# Reading an antibody interface with a DUF4314 protein

The starting design is an antibody Fv, a pair of heavy and light variable domains, with no reliably predicted way of sitting on its target. That target is a DUF4314 domain-containing protein from the Parcubacteria group.

Target sequence: MPTFLSDVPWEKLRVGQKVRSVLGNIGIITKLFMDRGEPTIEIRWEGIEHSSVIYHYWGEHIIFEEKL

Starting design: VH: QVQLQQSGAELMKPGASVKISCKATGYTFTRRPMAWVKQRPGHGLEWIGEIKLKNGLTNYNEKFKGKATFTADTSSNTAYMQLSSLTSEDSAVYYCARPTKYIQGYAYWGQGTTLTVSS VL: DIQMTQTTSSLSASLGDRVTISCRASQDIIGELNWYQQKPDGTVKLLIYYAAFLHSGVPSRFSGSGSGTDYSLTISNLEQEDIATYFCQQDFTTSWTFGGGTKLEIK

Modelled complex:
Amino acid sequence: MPTFLSDVPWEKLRVGQKVRSVLGNIGIITKLFMDRGEPTIEIRWEGIEHSSVIYHYWGEHIIFEEKL
Amino acid sequence: QVQLQQSGAELMKPGASVKISCKATGYTFTRRPMAWVKQRPGHGLEWIGEIKLKNGLTNYNEKFKGKATFTADTSSNTAYMQLSSLTSEDSAVYYCARPTKYIQGYAYWGQGTTLTVSS
Amino acid sequence: DIQMTQTTSSLSASLGDRVTISCRASQDIIGELNWYQQKPDGTVKLLIYYAAFLHSGVPSRFSGSGSGTDYSLTISNLEQEDIATYFCQQDFTTSWTFGGGTKLEIK
Repeated sequence: MPTFLSDVPWEKLRVGQKVRSVLGNIGIITKLFMDRGEPTIEIRWEGIEHSSVIYHYWGEHIIFEEKL
Repeated sequence: QVQLQQSGAELMKPGASVKISCKATGYTFTRRPMAWVKQRPGHGLEWIGEIKLKNGLTNYNEKFKGKATFTADTSSNTAYMQLSSLTSEDSAVYYCARPTKYIQGYAYWGQGTTLTVSS
Repeated sequence: DIQMTQTTSSLSASLGDRVTISCRASQDIIGELNWYQQKPDGTVKLLIYYAAFLHSGVPSRFSGSGSGTDYSLTISNLEQEDIATYFCQQDFTTSWTFGGGTKLEIK
């Protein structure tokens, strides 16, 4: 069973960690910040010019590719 | 099953304020926020913003800052949106909506509250 | 903000038809797109999430597809109850936006 990004404790996330969308896109965490108190993640996707910005709890469709 | 029940239609005069409620039943408030959405005839759906019900933190669409104010009462499982300084541009149907665990998108919607602002 | 464009605002089709409703994003959103149905009485339901996943209780005649900037909702074997307006919505960023909607009528 893969580890979803939303299931990784916020405090263990780091810039540079690898993720994958459920559709197979490869991404890297490029920013971790609080958006008005809400843990928020910026992800740069391979081959895609723009980054996605999601709340940590929305990361239920993003696979965490690093060993915890 | 979560249900979102909104307060009834409002007829208001320009310059007044109105408060619309959205009561959740069948489930307690979750980590995921409650969103508010505006629909004017011919303008589609417009995201107003959201409130995280556990801690009261809000995120507003810049367009609605100063117009909309969100609050919540966790003891009654009810979210509120206040619209201030009403104009005819505020005449719309307003929805509350929320996601559920593991599903992107707004899986639950209130029935809508019609606001009419007329002189 | 990411603009979501549904160029067809209104569409007429016959019962039993296959219809396709298009949605274009102003940038690549990697399938982070949802579809909603709004009935004439105002009731809104989630149909499709993450471009292609069918929400629980939605008839299998609904399907979603697309990638990058171009997405589609397809309704096979059109039924009377499918009279509605269909909206796409992106959640690629925290500044969520909707398409303008496509009103479907049965002729």

All structures and effects on binding here are computed judgments of a modelled interface, not measurements. Binder residues are marked heavy or light and numbered sequentially along each chain, without an antibody numbering scheme. Each candidate is made from and compared with the incumbent, the best design so far.

## Heavy Y102R

Heavy Tyr102 in CDR-H3, whose contacts cannot be assigned, becomes arginine. Is this likely to hurt the interaction?

Result: No, it is predicted to help, and the candidate becomes the incumbent. The arginine packs against target Phe4, forms a salt bridge with target Asp7 and hydrogen-bonds through its backbone to target Glu60. These contacts may help settle the pose.

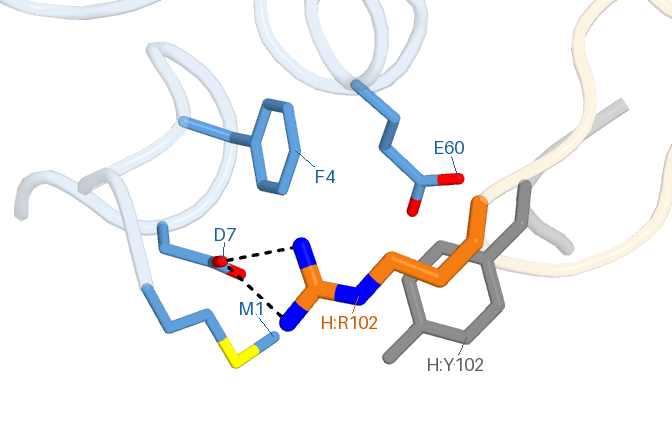
Heavy Y102R near target Phe4, Asp7 and Glu60, with the old side chain gray, the new one orange and target residues blue. Only one of the repeated predictions is pictured each time, with dashes for its possible hydrogen bonds; the text goes by what most predictions agree on, which may be fewer bonds.

## Light D28E and I30F

In CDR-L1, light Asp28 rests on target Ile48, and light Ile30 on target Asn25, Trp45 and Ile48. Does enlarging both improve recognition?

Result: No, predicted recognition worsens greatly, and the incumbent stays. The candidate has no dependable pose. Crowding is plausible, though neither substitution can be blamed alone.

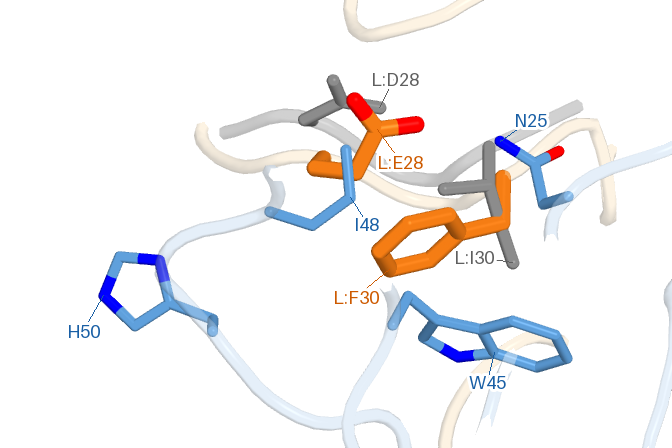
Light D28E and I30F, laid onto the earlier pose, near target Asn25, Trp45 and Ile48.

## Heavy K52N and Q104P, light T93R

Heavy Lys52 in CDR-H2 forms a salt bridge with target Glu38. Heavy Gln104 in CDR-H3 lies against target Trp58 and His61, hydrogen-bonding to the latter, while light Thr93 in CDR-L3 grazes target Val53. Is replacing them an upgrade or a downgrade?

Result: A predicted upgrade, and all three substitutions carry forward. Heavy Asn52 hydrogen-bonds to target Tyr57, heavy Pro104 rests on target His61, and light Arg93 hydrogen-bonds to the backbone of target Ser51. The new bonds, and perhaps a loop stiffened by proline, seem to outweigh losses that include the bond from light Glu32 to target His61.

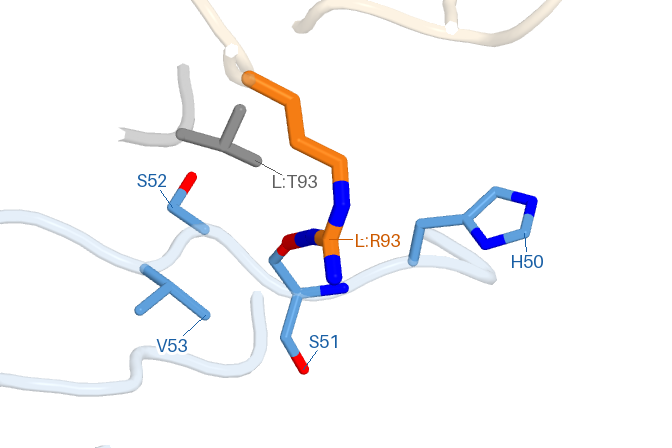
Light T93R beside target His50, Ser51, Ser52 and Val53.

## Heavy P33H, light E32F

Heavy Pro33 in CDR-H1 packs against target Tyr57, and light Glu32 in CDR-L1 hardly reaches target His61. Are these substitutions beneficial, detrimental or neutral?

Result: Beneficial in the model, giving a new incumbent. The histidine keeps target Tyr57 and hydrogen-bonds to target Glu38. The phenylalanine meets target Ser21, Trp45 and Ile62, a largely nonpolar patch that probably suits a ring better than a carboxylate.

The pose also shifts. Heavy Arg31 gains a salt bridge with target Glu60 and heavy Trp47 reaches target Tyr55, although heavy Glu50 comes near the like charge of target Glu38 and some heavy-loop contacts disappear. Credit belongs to the pair.

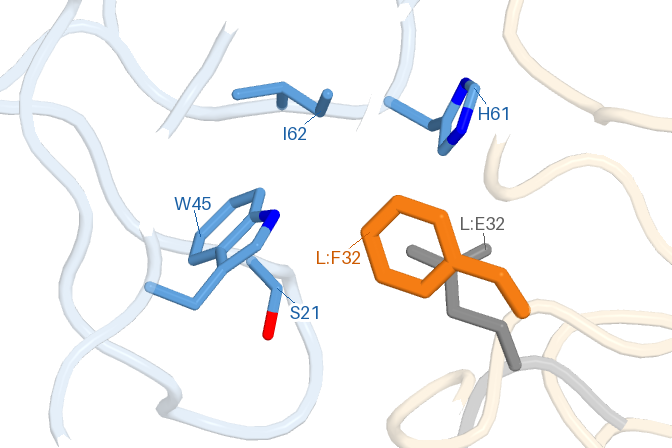
Light E32F among target Ser21, Trp45, His61 and Ile62.

## Heavy P104A, light R93G

Heavy Pro104 sits on target His61, while light Arg93 bonds to the backbone of target Ser51 and leans on target Val53. Are smaller residues likely to hurt?

Result: Yes, predicted binding suffers badly, and the incumbent stays. The alanine only brushes target Trp58, and the glycine target Val53. Heavy-chain contacts with target Glu38, Tyr55 and Glu60 are also lost, possibly because both loops become more flexible.

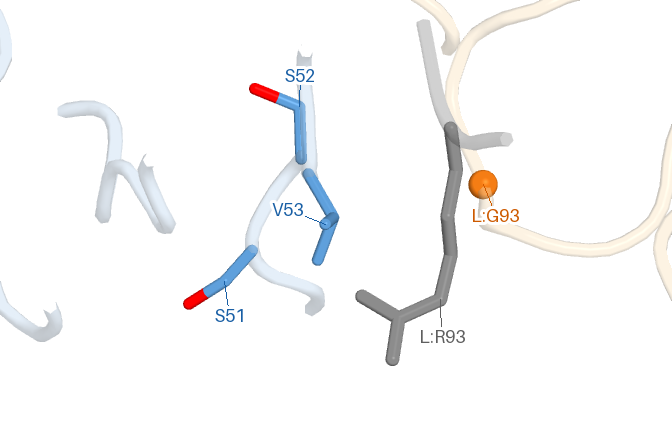
Light R93G beside target Ser51, Ser52 and Val53.

## Heavy P99E, light A52I

Heavy Pro99 in CDR-H3 lies against target Trp58, whereas light Ala52 in CDR-L2 has no consistent partner. Do these substitutions improve recognition?

Result: No, modelled recognition is far worse, and neither is kept. The glutamate hydrogen-bonds to target Tyr57 and Trp58, and the isoleucine reaches target Leu23. However, heavy Arg31 loses its salt bridge, and heavy His33 its hold on target Glu38 and Tyr57. The new contacts apparently fail to repay the disruption.

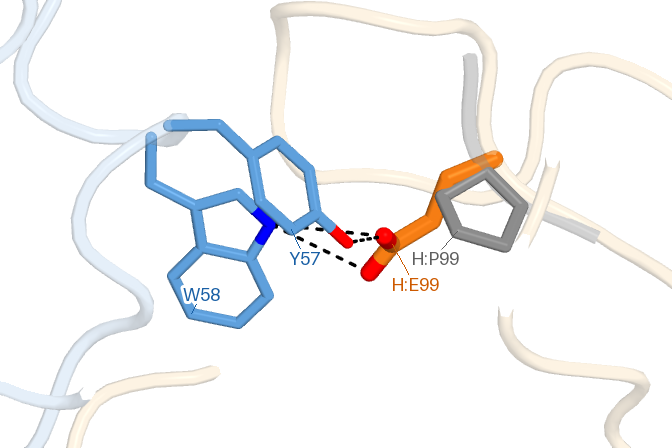
Heavy P99E near target Tyr57 and Trp58, with the old binder laid onto the new pose.

## Heavy P99E, light I30V

Heavy Pro99, on target Trp58, again becomes glutamate. Light Ile30, on target Asn25, Trp45 and Ile48, shortens to valine. Is this an upgrade or a downgrade?

Result: A predicted downgrade, so the incumbent holds. In a shifted pose, the glutamate again bonds to target Tyr57 and Trp58, and the same heavy Arg31 and His33 contacts vanish. The valine misses target Ile48, plausibly for lack of reach.

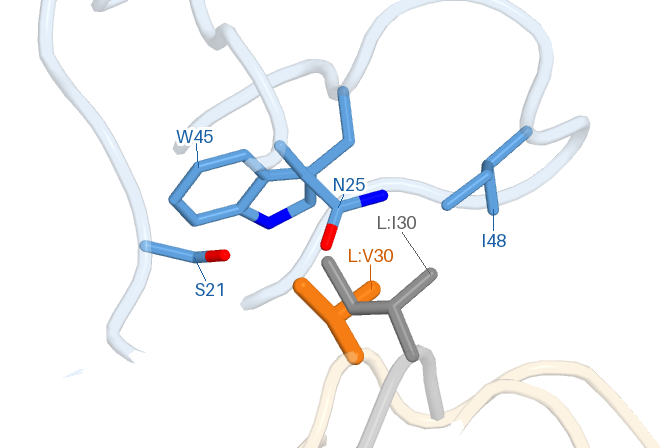
Light I30V near target Asn25, Trp45 and Ile48.

## Heavy P99E

Now only heavy Pro99, the neighbour of target Trp58, changes. Which label fits: beneficial, detrimental or neutral?

Result: Strongly detrimental to predicted binding, and discarded. The glutamate merely skims target Tyr57 and Trp58, so this substitution is damaging by itself. Since candidates also lose when the glutamate makes hydrogen bonds, proline's compact shape and constrained backbone probably matter here.

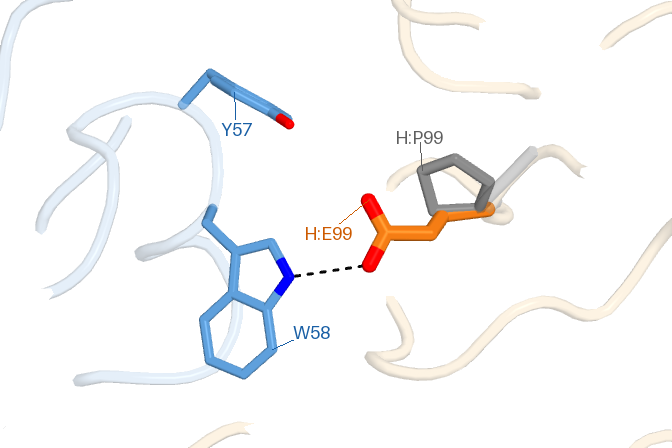
Heavy P99E beside target Tyr57 and Trp58.

## Heavy I103Q

Heavy Ile103 in CDR-H3 makes no lasting contact with the target. Is glutamine likely to hurt?

Result: Yes, the model says it does, and isoleucine stays. The glutamine just grazes target Glu60, and the contacts do not explain the decline.

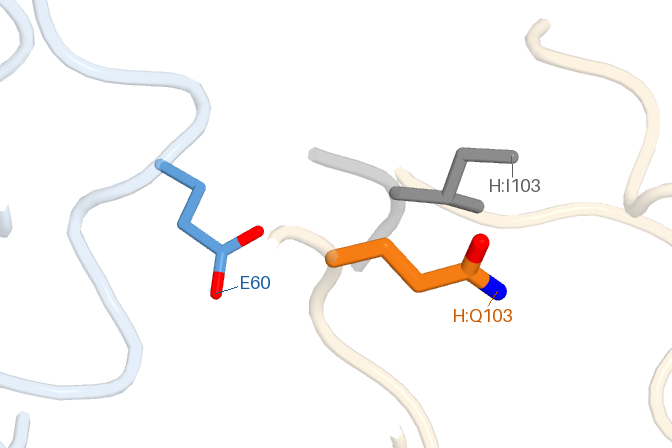
Heavy I103Q near target Glu60.

## Heavy P99E and I103Q

Heavy Pro99 touches target Trp58, while heavy Ile103 lacks a regular partner. Does changing them together improve recognition?

Result: No, computed recognition falls sharply, and the incumbent remains. The glutamate packs against target Trp58 and the glutamine brushes target His61. Heavy Tyr106 loses its packing and light Asp91 its hydrogen bond with target Trp58, suggesting a disturbed fit around that ring.

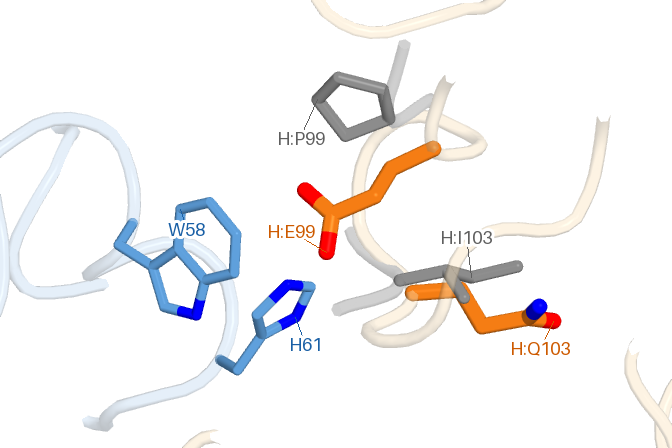
Heavy P99E and I103Q with target Trp58 and His61.

## Heavy P104H, light F53V and F92Q

Heavy Pro104 contacts target His61, and light Phe53 in CDR-L2 covers target Leu23. Light Phe92 in CDR-L3 lies across target Trp45, His50, Ser51 and Ser52. Is replacing all three an upgrade or a downgrade?

Result: A large predicted downgrade, and none is kept. The pose shifts, the histidine engages target Trp58, and the valine loses steady contact. The glutamine hydrogen-bonds to target Ser52 and preserves a backbone bond to target Val53, but gives up most of the ring's packing. Lost aromatic surface may contribute, though the three effects cannot be separated.

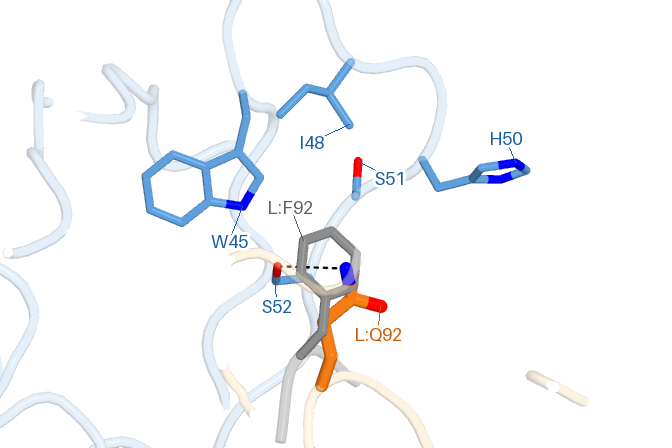
Light F92Q near target Trp45, His50, Ser51 and Ser52.

## Light D28S

Light Asp28 rests against target Ile48. Is serine beneficial, detrimental or neutral?

Result: Detrimental in the prediction, so aspartate stays. Serine scarcely reaches target Ile48, suggesting that even a polar side chain supplies useful packing here.

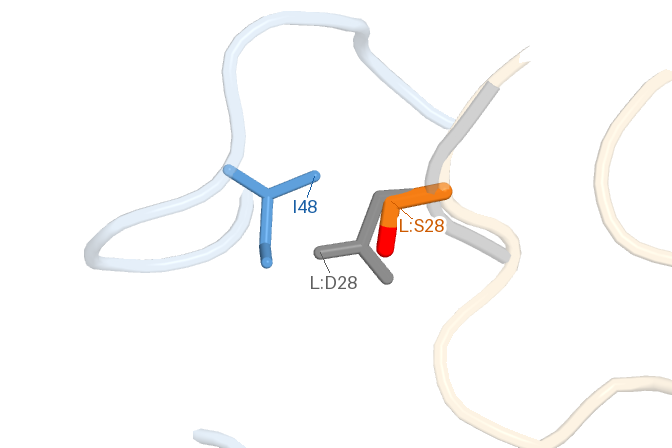
Light D28S beside target Ile48.

## Heavy P104S, light F32E and R93T

Heavy Pro104, on target His61, becomes serine. Light Phe32, on target Ser21, Trp45 and Ile62, reverts to its starting residue, as does light Arg93, on target Ser51 and Val53. Is this likely to hurt?

Result: Yes, binding is expected to weaken, and the incumbent holds. The glutamate hydrogen-bonds to target His61 but leaves the nonpolar patch, while the serine and threonine make only glancing contacts. Heavy-chain packing on target Tyr55 also recedes. Together these losses probably outweigh the gains.

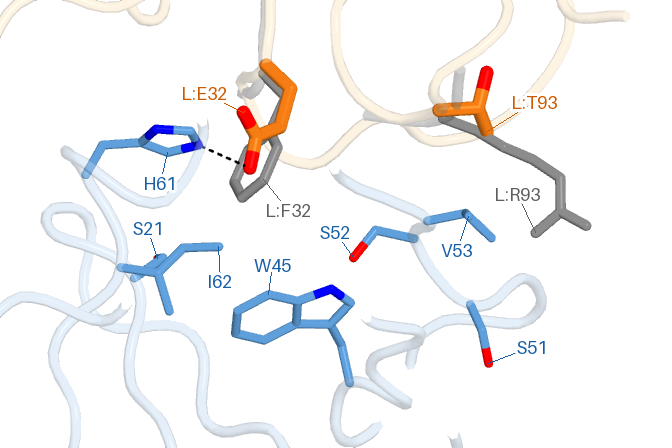
Light F32E and R93T with target Trp45, Ser51, Val53, His61 and Ile62.

## Heavy Y106R, light F32R and T94I

Heavy Tyr106 in CDR-H3 flanks target Trp58, and light Phe32 covers target Ser21, Trp45 and Ile62. Light Thr94 in CDR-L3 hydrogen-bonds to target Tyr55 and, backbone to backbone, to target Val53. Do the substitutions improve recognition?

Result: No, predicted recognition is much poorer, and the candidate is dropped. Heavy Arg106 finds no stable partner and light Arg32 only skims the target. Light Ile94 packs against target Val53, Tyr55 and Trp58 without threonine's hydrogen bonds. Placing charges at nonpolar sites and losing those bonds may both contribute.

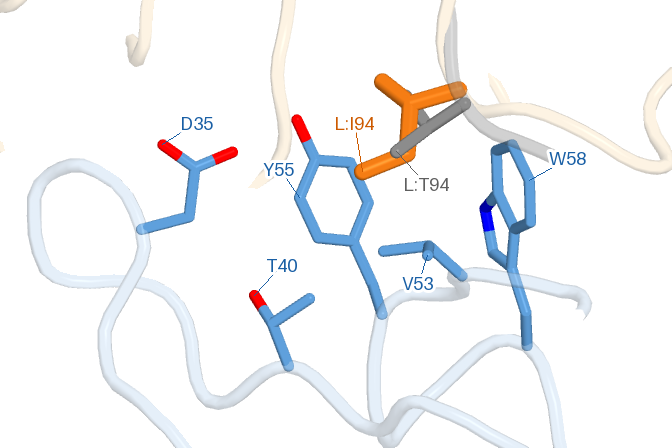
Light T94I near target Val53, Tyr55 and Trp58.

## Heavy R102G

Heavy Arg102 packs against target Phe4 and Glu60, pairs with target Asp7, and bonds through its backbone to target Glu60. Is glycine an upgrade or a downgrade?

Result: Neither; predicted binding is about the same, and the incumbent keeps arginine. Glycine retains the backbone bond, and heavy Pro104 gains packing on target Trp58. The salt bridge therefore looks dispensable, and the earlier gain from heavy Y102R may owe more to removing tyrosine.

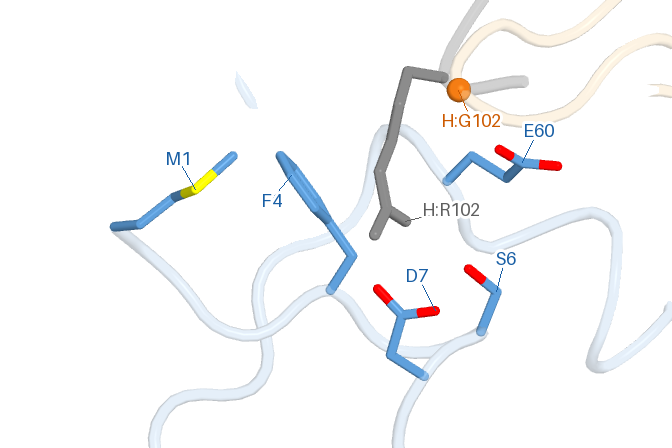
Heavy R102G near target Phe4, Asp7 and Glu60.

## The resulting design

The best design carries heavy P33H, K52N, Y102R and Q104P with light E32F and T93R. Its predicted binding is far better than the starting design's, with moderate confidence in the interface.

Final design: VH: QVQLQQSGAELMKPGASVKISCKATGYTFTRRHMAWVKQRPGHGLEWIGEINLKNGLTNYNEKFKGKATFTADTSSNTAYMQLSSLTSEDSAVYYCARPTKRIPGYAYWGQGTTLTVSS VL: DIQMTQTTSSLSASLGDRVTISCRASQDIIGFLNWYQQKPDGTVKLLIYYAAFLHSGVPSRFSGSGSGTDYSLTISNLEQEDIATYFCQQDFRTSWTFGGGTKLEIK

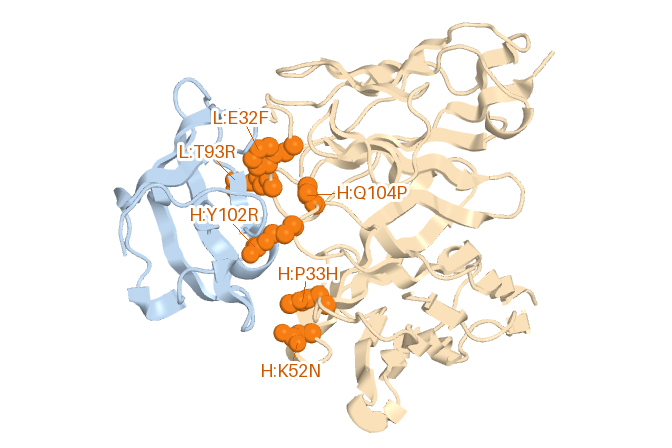
The whole final complex, with the target pale blue, the binder pale orange and side chains that differ from the start as orange spheres.

## What this target wants from a binder

The predictions favor aromatic and nonpolar light-chain residues: light Ile30, Phe32 and Phe92 around target Trp45, and light Phe53 on target Leu23. Light Phe92 and Thr94 pair with the backbone of target Val53, while light Arg93 reaches that of target Ser51.

Target Trp58 is best served by compact heavy Pro99, aromatic heavy Tyr106 and light Trp96, and a hydrogen bond from light Asp91. Nearby, the favored design sets heavy Pro104 on target His61, heavy Trp47 on target Tyr55, hydrogen-bonding heavy His33 by target Glu38 and Tyr57, and positive heavy Arg31 by target Glu60. Most of these preferences rest on grouped substitutions or modelled contacts alone.

The predictions argue most directly against glutamate at heavy 99, glutamine at heavy 103 and serine at light 28. Grouped substitutions also caution against charge at light 32, enlarging light 28 and 30 together, and replacing heavy Pro104. Heavy 102 accepts arginine or glycine. Overall, the models favor preserving the packing around the target's tryptophans over adding hydrogen bonds that disturb the surrounding fit.